# Fitting a helical minibinder to the strands and loops of a DUF4926 protein

This site on a DUF4926 domain-containing protein poses a mixed chemical problem. Nonpolar side chains lie among threonines, acidic residues and backbone groups, so a binder has to cover the greasy surface without stranding polar atoms away from water. No binding has been measured, and all structures and outcomes here are computed predictions.

Target sequence: MTLATCTGSKIACFEFMEDYHTTAITNQYITVITRDGIAWHVPVYDGDTYEVTDSDGNTAIFVV

Starting binder, 93 residues: SSPEEQLRVLVDQAVSSGLSTAEAARQMVRELFRRNRFSIADAPGASEEVREALADMAKSIKRAIAEGRMSPREILRMTAGHLLRIYRLLRAA

The two are predicted to dock like this:
């Protein structure tokens, strides 16, 4: 099971420097699973970092 | 105290923590940030350089653990080296 490390977040369910389960689905995004089992679609930002922005404009950043 | 001294103390604490090497490294990062009141929860406040340095550190820790060629103490000292760079970037901002 691959883990993504959150390296920054304004999104409440993601904590700085915490690991989350992932699936690597494509070279364009990963799915990151929250502690309560909610799947998030997180696009690639610049090769091997991943960044999601929610509808409020809050971001979270991940590295696999 | 200097960032070098803070990091030396954090490495010693992490080595004796009883945590896995991965967990110990992550705790070092959080503790350095907490002690120095650095904030990276605010994505608009994080510079590109800081975000790149954090990504580099996270990847280096994962690679070192997966390769199995470094002792836990060596990995935690490598983490401290990354953190010194990050500390200096945050102070310069």
């Amino acid at each position: 099971m691959t883990l993504a490390t959150c390296t920054g977040s304004k999104i409440a369910c993601f904590e700085f420097m915490e690991d989350y389960h992932t699936t690597a689905i494509t070279n364009q995004y990963i799915t990151v699973i929250t502690r309560d089992g909610i799947a998030w679609h997180v696009p690639v930002y610049d090769g091997d970092t991943y960044e999601v922005t929610d509808s409020d404009g809050n971001t979270a950043i991940f590295v696999v | 105290s200097s960032p070098e001294e803070q990091l030396r103390v954090l490495v010693d604490q992490a080595v004796s923590s009883g945590l896995s090497t991965a967990e110990a490294a992550r705790q070092m990062v959080r503790e350095l940030f907490r002690r120095n009141r650095f904030s990276i929860a605010d994505a608009p406040g994080a510079s590109e350089e800081v975000r790149e340095a954090l990504a580099d550190m996270a990847k280096s820790i994962k690679r070192a653990i997966a390769e199995g060629r470094m002792s836990p103490r060596e990995i935690l000292r490598m983490t401290a080296g990354h953190l010194l760079r990050i500390y200096r970037l945050l102070r310069a901002a």

The binder meets the target mainly through helices 2 and 4, with helix 3 between them in sequence. Each candidate is made from the best design so far and compared with it. Mutations always refer to the binder.

## The acidic loop and the nonpolar patch

Once E48→M is made, the binder is predicted to grip the target about as tightly as the starting design does. On helix 4, the glutamate sits near the like charge of target D46, which methionine only grazes. Removing that possible repulsion brings no evident benefit, so E48 stays.

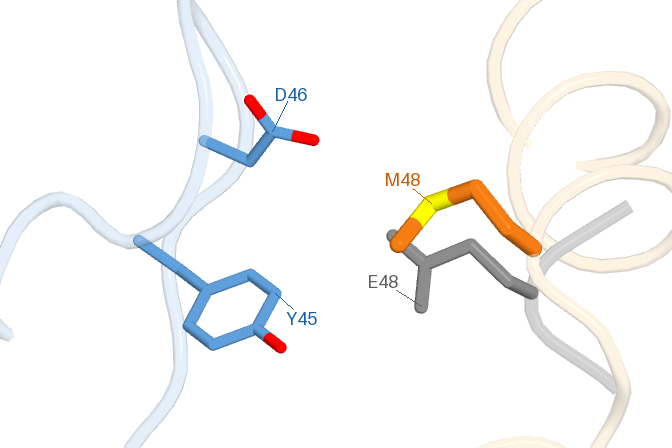
E48→M beside target Y45 and D46, with the old side chain in gray, the new one in orange and target residues in blue. Here and below, any dashes link polar atoms that lie close in one sampled model; the text counts only contacts that most of the models share.

With I40→L, predicted affinity is maintained. Both isomers rest against target F16 from helix 3, suggesting that this contact tolerates a change in branching. The mutation is not kept.

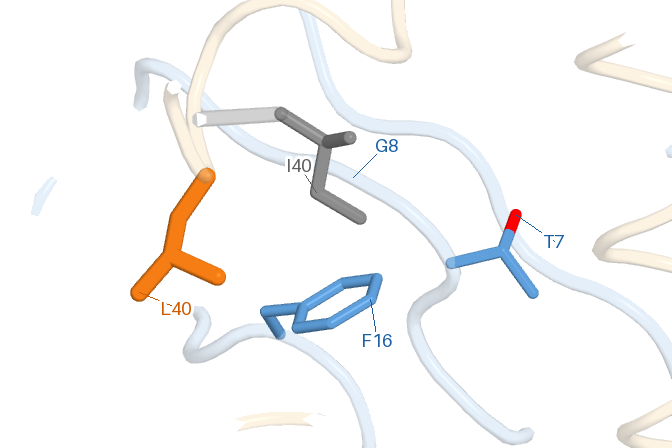
I40→L with target T7, G8 and F16.

The next candidate is A58→V, and it is modelled as a far tighter binder. Alanine on helix 4 scarcely reaches target T7 and V63, whereas valine packs against target T5, M17 and V63. In this background, its two extra methyl groups probably fill spare room between the chains. V58 is carried forward.

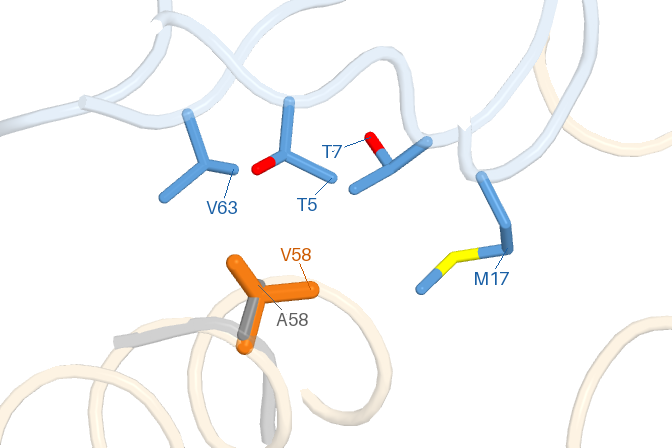
A58→V among target T5, T7, M17 and V63.

The predicted interface for V29→A is likely better than that of the best design so far. Valine on helix 2 touches target F16 and M17, while alanine keeps only M17. Elsewhere, binder R30 gains packing with target F16, and binder L54 with target T7. The smaller residue may let its neighbours settle closer. A29 joins V58 in the best design so far.

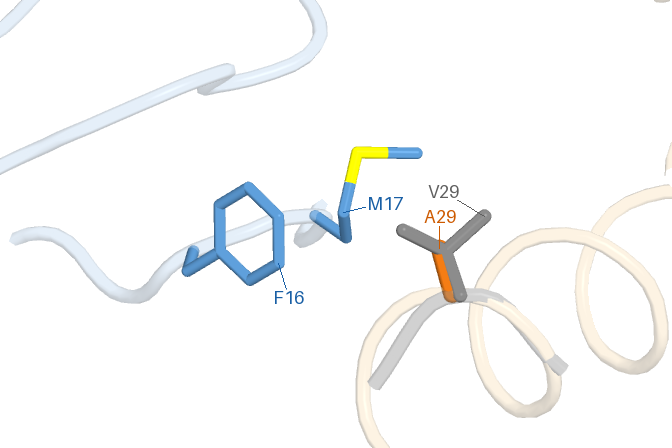
V29→A beside target F16 and M17.

The R26→A form is expected to grip the target about as tightly. On helix 2, arginine lies along target M17, E18 and D19, hydrogen bonding to the M17 backbone and forming a salt bridge with D19. Alanine retains just the M17 packing, but binder R30 gains a hydrogen bond to the target F16 backbone, which may compensate. R26 stays.

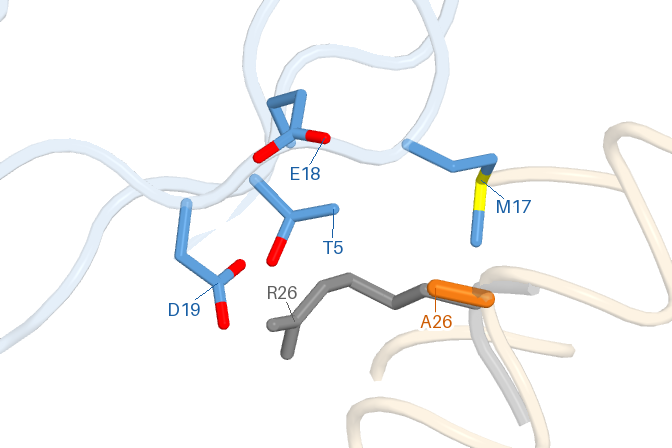
R26→A with target T5, M17, E18 and D19.

## Along binder helix 4

Modelling L54→W suggests that it greatly impairs binding. Tryptophan keeps leucine's contacts with target T7 and F16 and adds M17. Binder A55 now reaches target V63, but binder V58 loses target M17. The bulky indole may be taking that contact at the expense of a better fit, and L54 is retained.

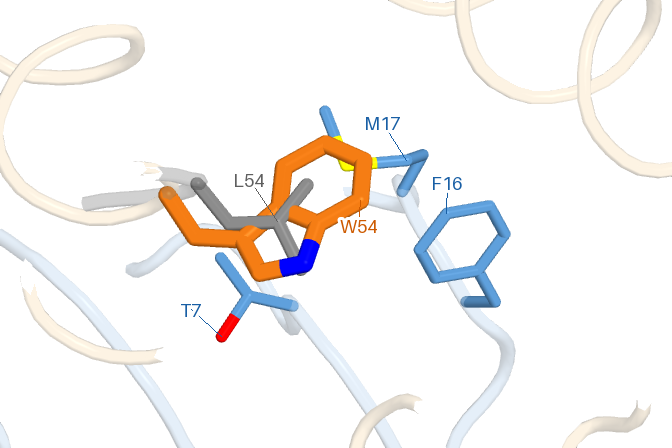
L54→W against target T7, F16 and M17.

Once V58→F is made, the predicted grip is far looser. The ring touches target T5, T7 and M17, giving up valine's contact with V63. Binder R26 also loses its hydrogen bond to the target M17 backbone, and binder R30 its packing with target F16. Phenylalanine is probably too large to fit without disturbing helix 2, so V58 stays.

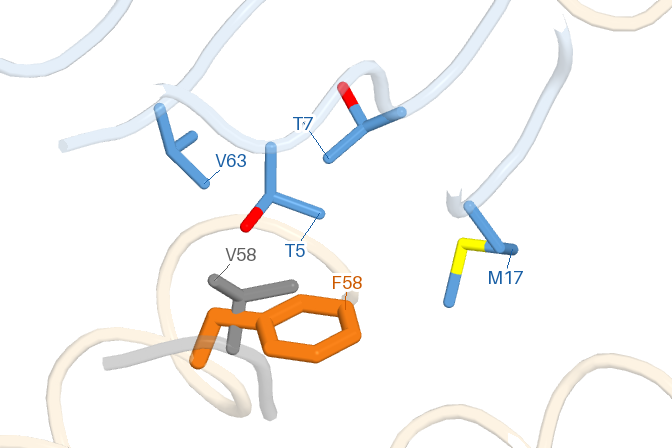
V58→F among target T5, T7, M17 and V63.

With K62→M, computed affinity worsens sharply. Lysine hydrogen bonds to target T5 and the backbone of target L3, while methionine finds no lasting partner. Binder R26 loses its backbone hydrogen bond too, and binder R30 its packing with target F16 and M17. Methionine has similar reach but no amino group, suggesting that lysine's polar tip helps position the binder. K62 stays.

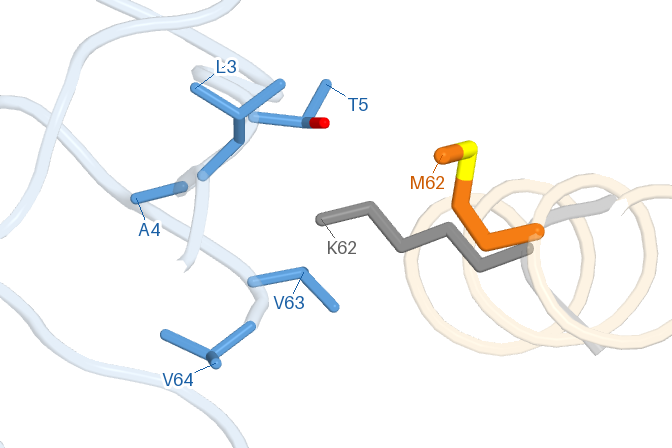
K62→M with target L3, A4, T5, V63 and V64.

E48→M is evaluated again, now alongside A29 and V58, and gives about as tight a predicted binder as the best design so far. Here glutamate only brushes target Y45, and methionine makes no consistent contact. Little seems to be at stake, and E48 remains.

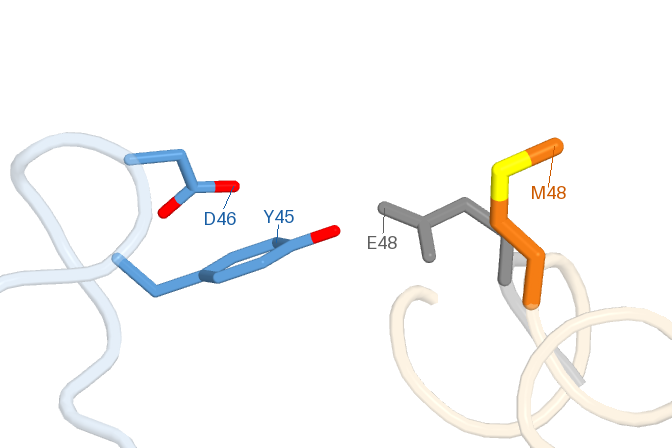
E48→M near target Y45 and D46.

## Binder helix 2 and its neighbours

The predicted interface for R26→I/R30→Y is likely worse. Both arginines hydrogen bond to the target M17 backbone, with R26 also pairing with target D19 and R30 with target E18. Their replacements offer only packing, isoleucine with target M17 and tyrosine with target F16. The binder shifts, gaining contacts that include a salt bridge from its D42 to target K10, while its F33 and L54 lose target F16 and T7, respectively. Lost polar bonds are a plausible cause, though the pair does not separate the two mutations. Neither is kept.

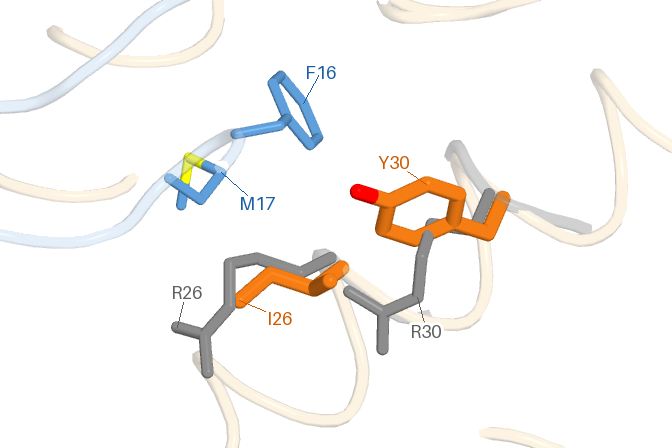
R26→I/R30→Y near target F16 and M17, with the old binder laid onto the new pose.

The F38→L form grips the target about as tightly in the prediction. Neither side chain makes a stable target contact from this binder loop, which probably explains the indifference. F38 stays.

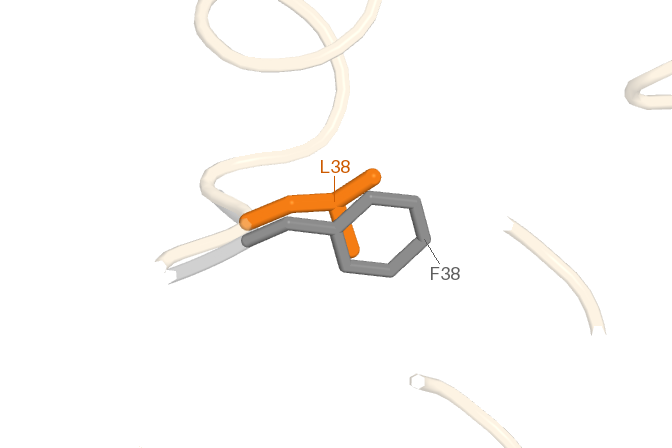
F38→L, with no target residue close enough to be drawn.

The next candidate modelled is R30→N/F33→W, and it appears to impair binding severely. Asparagine loses arginine's salt bridge to target E18 and hydrogen bond to the M17 backbone. Both new residues merely skim target F16, where the old ones packed. Binder R26 picks up target E18, but binder L54 loses target T7, among other rearrangements. Either mutation could be responsible, and both are dropped.

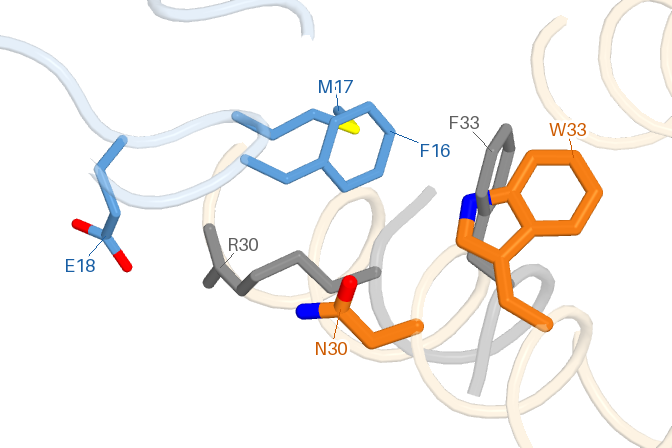
R30→N/F33→W with target F16, M17 and E18.

Once F33→I/L54→V is made, the binder is expected to hold the target far more loosely. Position 33 still meets target F16, and position 54 still meets target T7 and F16, so the contacts do not explain the result. Two smaller side chains might cover the same patch less completely. F33 and L54 stay.

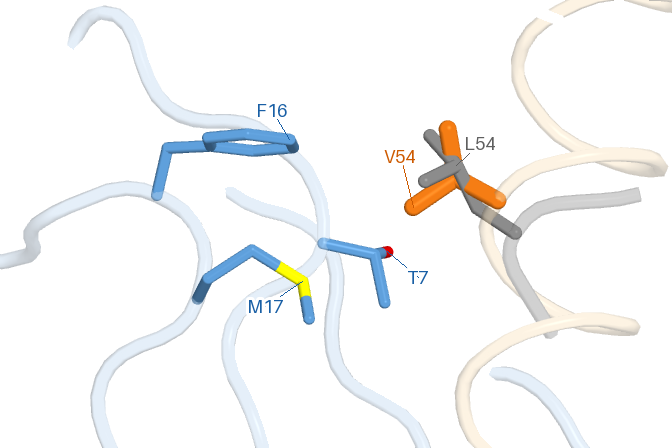
The L54→V mutation of the pair, with target T7, F16 and M17.

With R30→E/V58→E, predicted affinity falls steeply. The binder cannot be placed reliably, so its new contacts are unknown. Plausible liabilities are a negative charge where R30 paired with target E18, and a buried carboxylate where V58 nestled among target T5, M17 and V63. The pair is set aside.

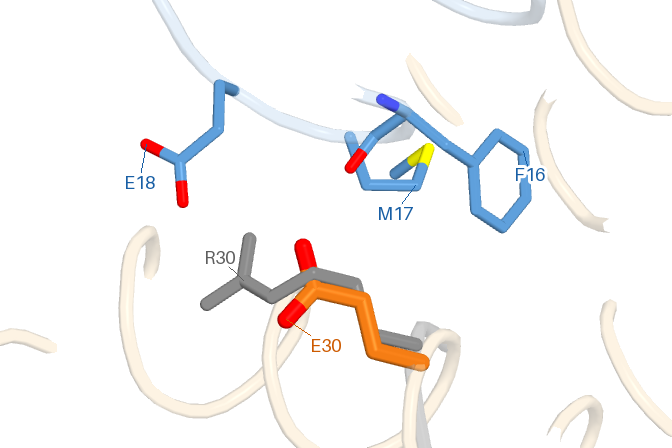
R30→E near target F16, M17 and E18, with the variant laid onto the earlier design's pose.

## The charged rim and the patch it borders

The candidate R51→W is modelled as a looser binder. Arginine on helix 4 lies against target Y45 and I61 and forms a salt bridge with target E51. Tryptophan keeps I61 and reaches target G8, but loses Y45 and the charge pair. A new salt bridge from binder D42 to target K10 apparently does not make up the difference, and R51 stays.

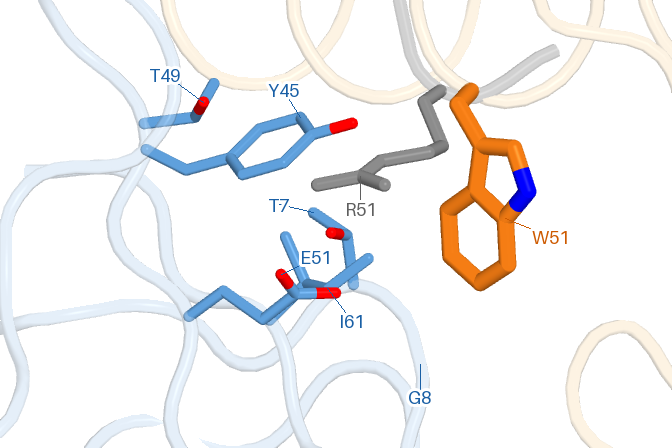
R51→W with target T7, G8, Y45, T49, E51 and I61.

The predicted interface for I40→P/E52→R is likely better than that of the best design so far. On helix 3, isoleucine by now only grazes target T7 and G8, whereas proline rests on target F16. Binder P44 also gains target G8 and I61. On helix 4, a glutamate with no regular partner gives way to an arginine that forms salt bridges with target D46 and D48. Closer packing and complementary charge may both contribute, but neither mutation is tested alone. Both are carried forward.

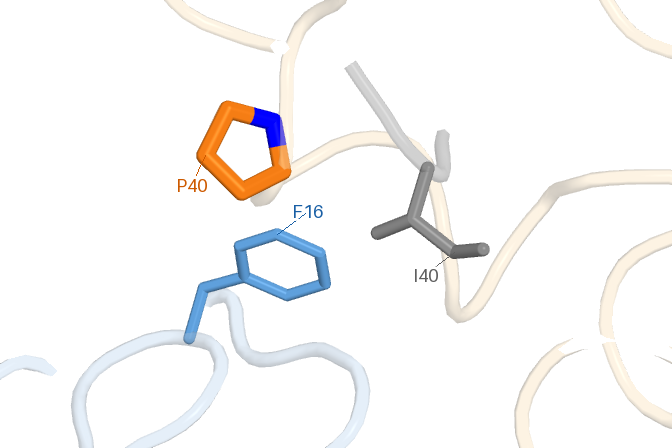
I40→P beside target F16, with the old binder laid onto the new pose.

The V58→A form is predicted to grip about as tightly. Alanine loses target V63 but now reaches target T5 and M17, as it did not at the start. Binder P40 gains a backbone contact with target S9, while binder R26 switches from target D19 to E18 and binder A29 from target M17 to F16. The intervening mutations may have seated the binder so that valine's extra bulk matters less. V58 is retained.

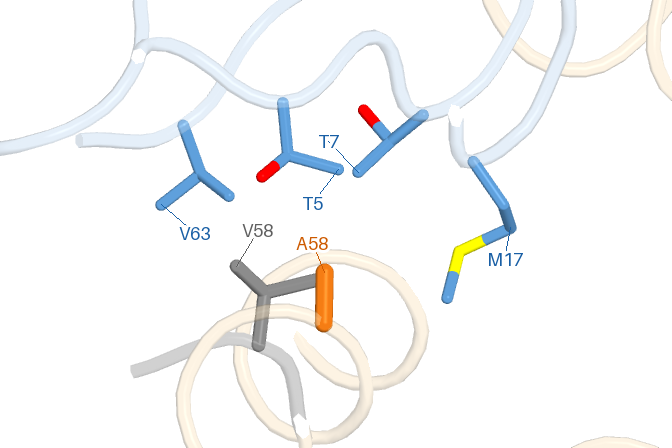
V58→A among target T5, T7, M17 and V63.

With D42→E, computed affinity is essentially unchanged. Aspartate on helix 3 is only just within reach of target K10, and glutamate, despite its extra length, forms no persistent contact. D42 stays.

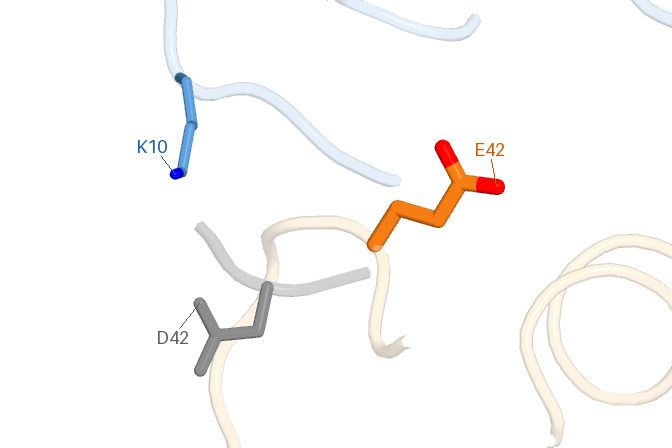
D42→E near target K10.

Once R30→F is made, the predicted grip loosens. The ring packs against target F16 but gives up arginine's packing and backbone hydrogen bond at target M17, along with the E18 salt bridge. Binder R26 trades its polar bonds to target M17 and D19 for ones to E15, E18 and the F16 backbone. This single mutation suggests that aromatic packing cannot replace the polar contacts of R30, which stays.

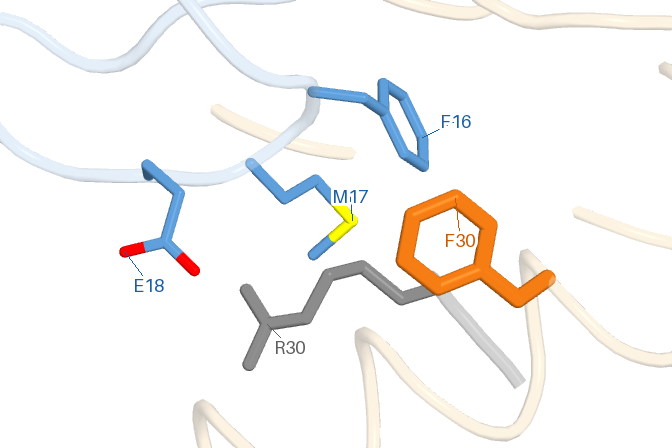
R30→F with target F16, M17 and E18.

## The whole interface

The best design overall is V29→A/I40→P/E52→R/A58→V. It is predicted to bind far better than the start, and its interface is modelled with confidence.

Final sequence: SSPEEQLRVLVDQAVSSGLSTAEAARQMARELFRRNRFSPADAPGASEEVRRALADMVKSIKRAIAEGRMSPREILRMTAGHLLRIYRLLRAA

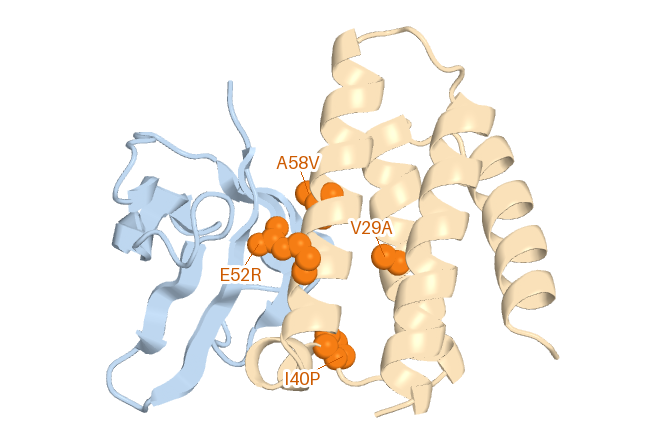
The final complex, with the target in pale blue, the binder in pale orange and side chains that differ from the start as orange spheres.

The predictions favor closely sized nonpolar side chains over target F16 and M17. Binder F33, P40 and L54 cover F16, while A29, M57 and V58 meet M17. Alanine is preferred to valine at 29. Position 58 suits a compact residue, with valine far ahead in the starting design and alanine comparable in the final one.

Around that patch, the predictions favor long, positively charged hydrogen bond donors: K62 for target T5 and the L3 backbone, R30 for target E18 and the M17 backbone, and R51 for target E51. R52 complements target D46 and D48, though its benefit is seen only together with P40. Binder positions 26, 38, 42 and 48 tolerate the single mutations tried.

The changes to avoid, by these predictions, are large aromatics at 54 or 58, shrinking 33 and 54 together, placing acids at both 30 and 58, and exchanging the charged side chains at 30, 51 or 62 for hydrophobic ones.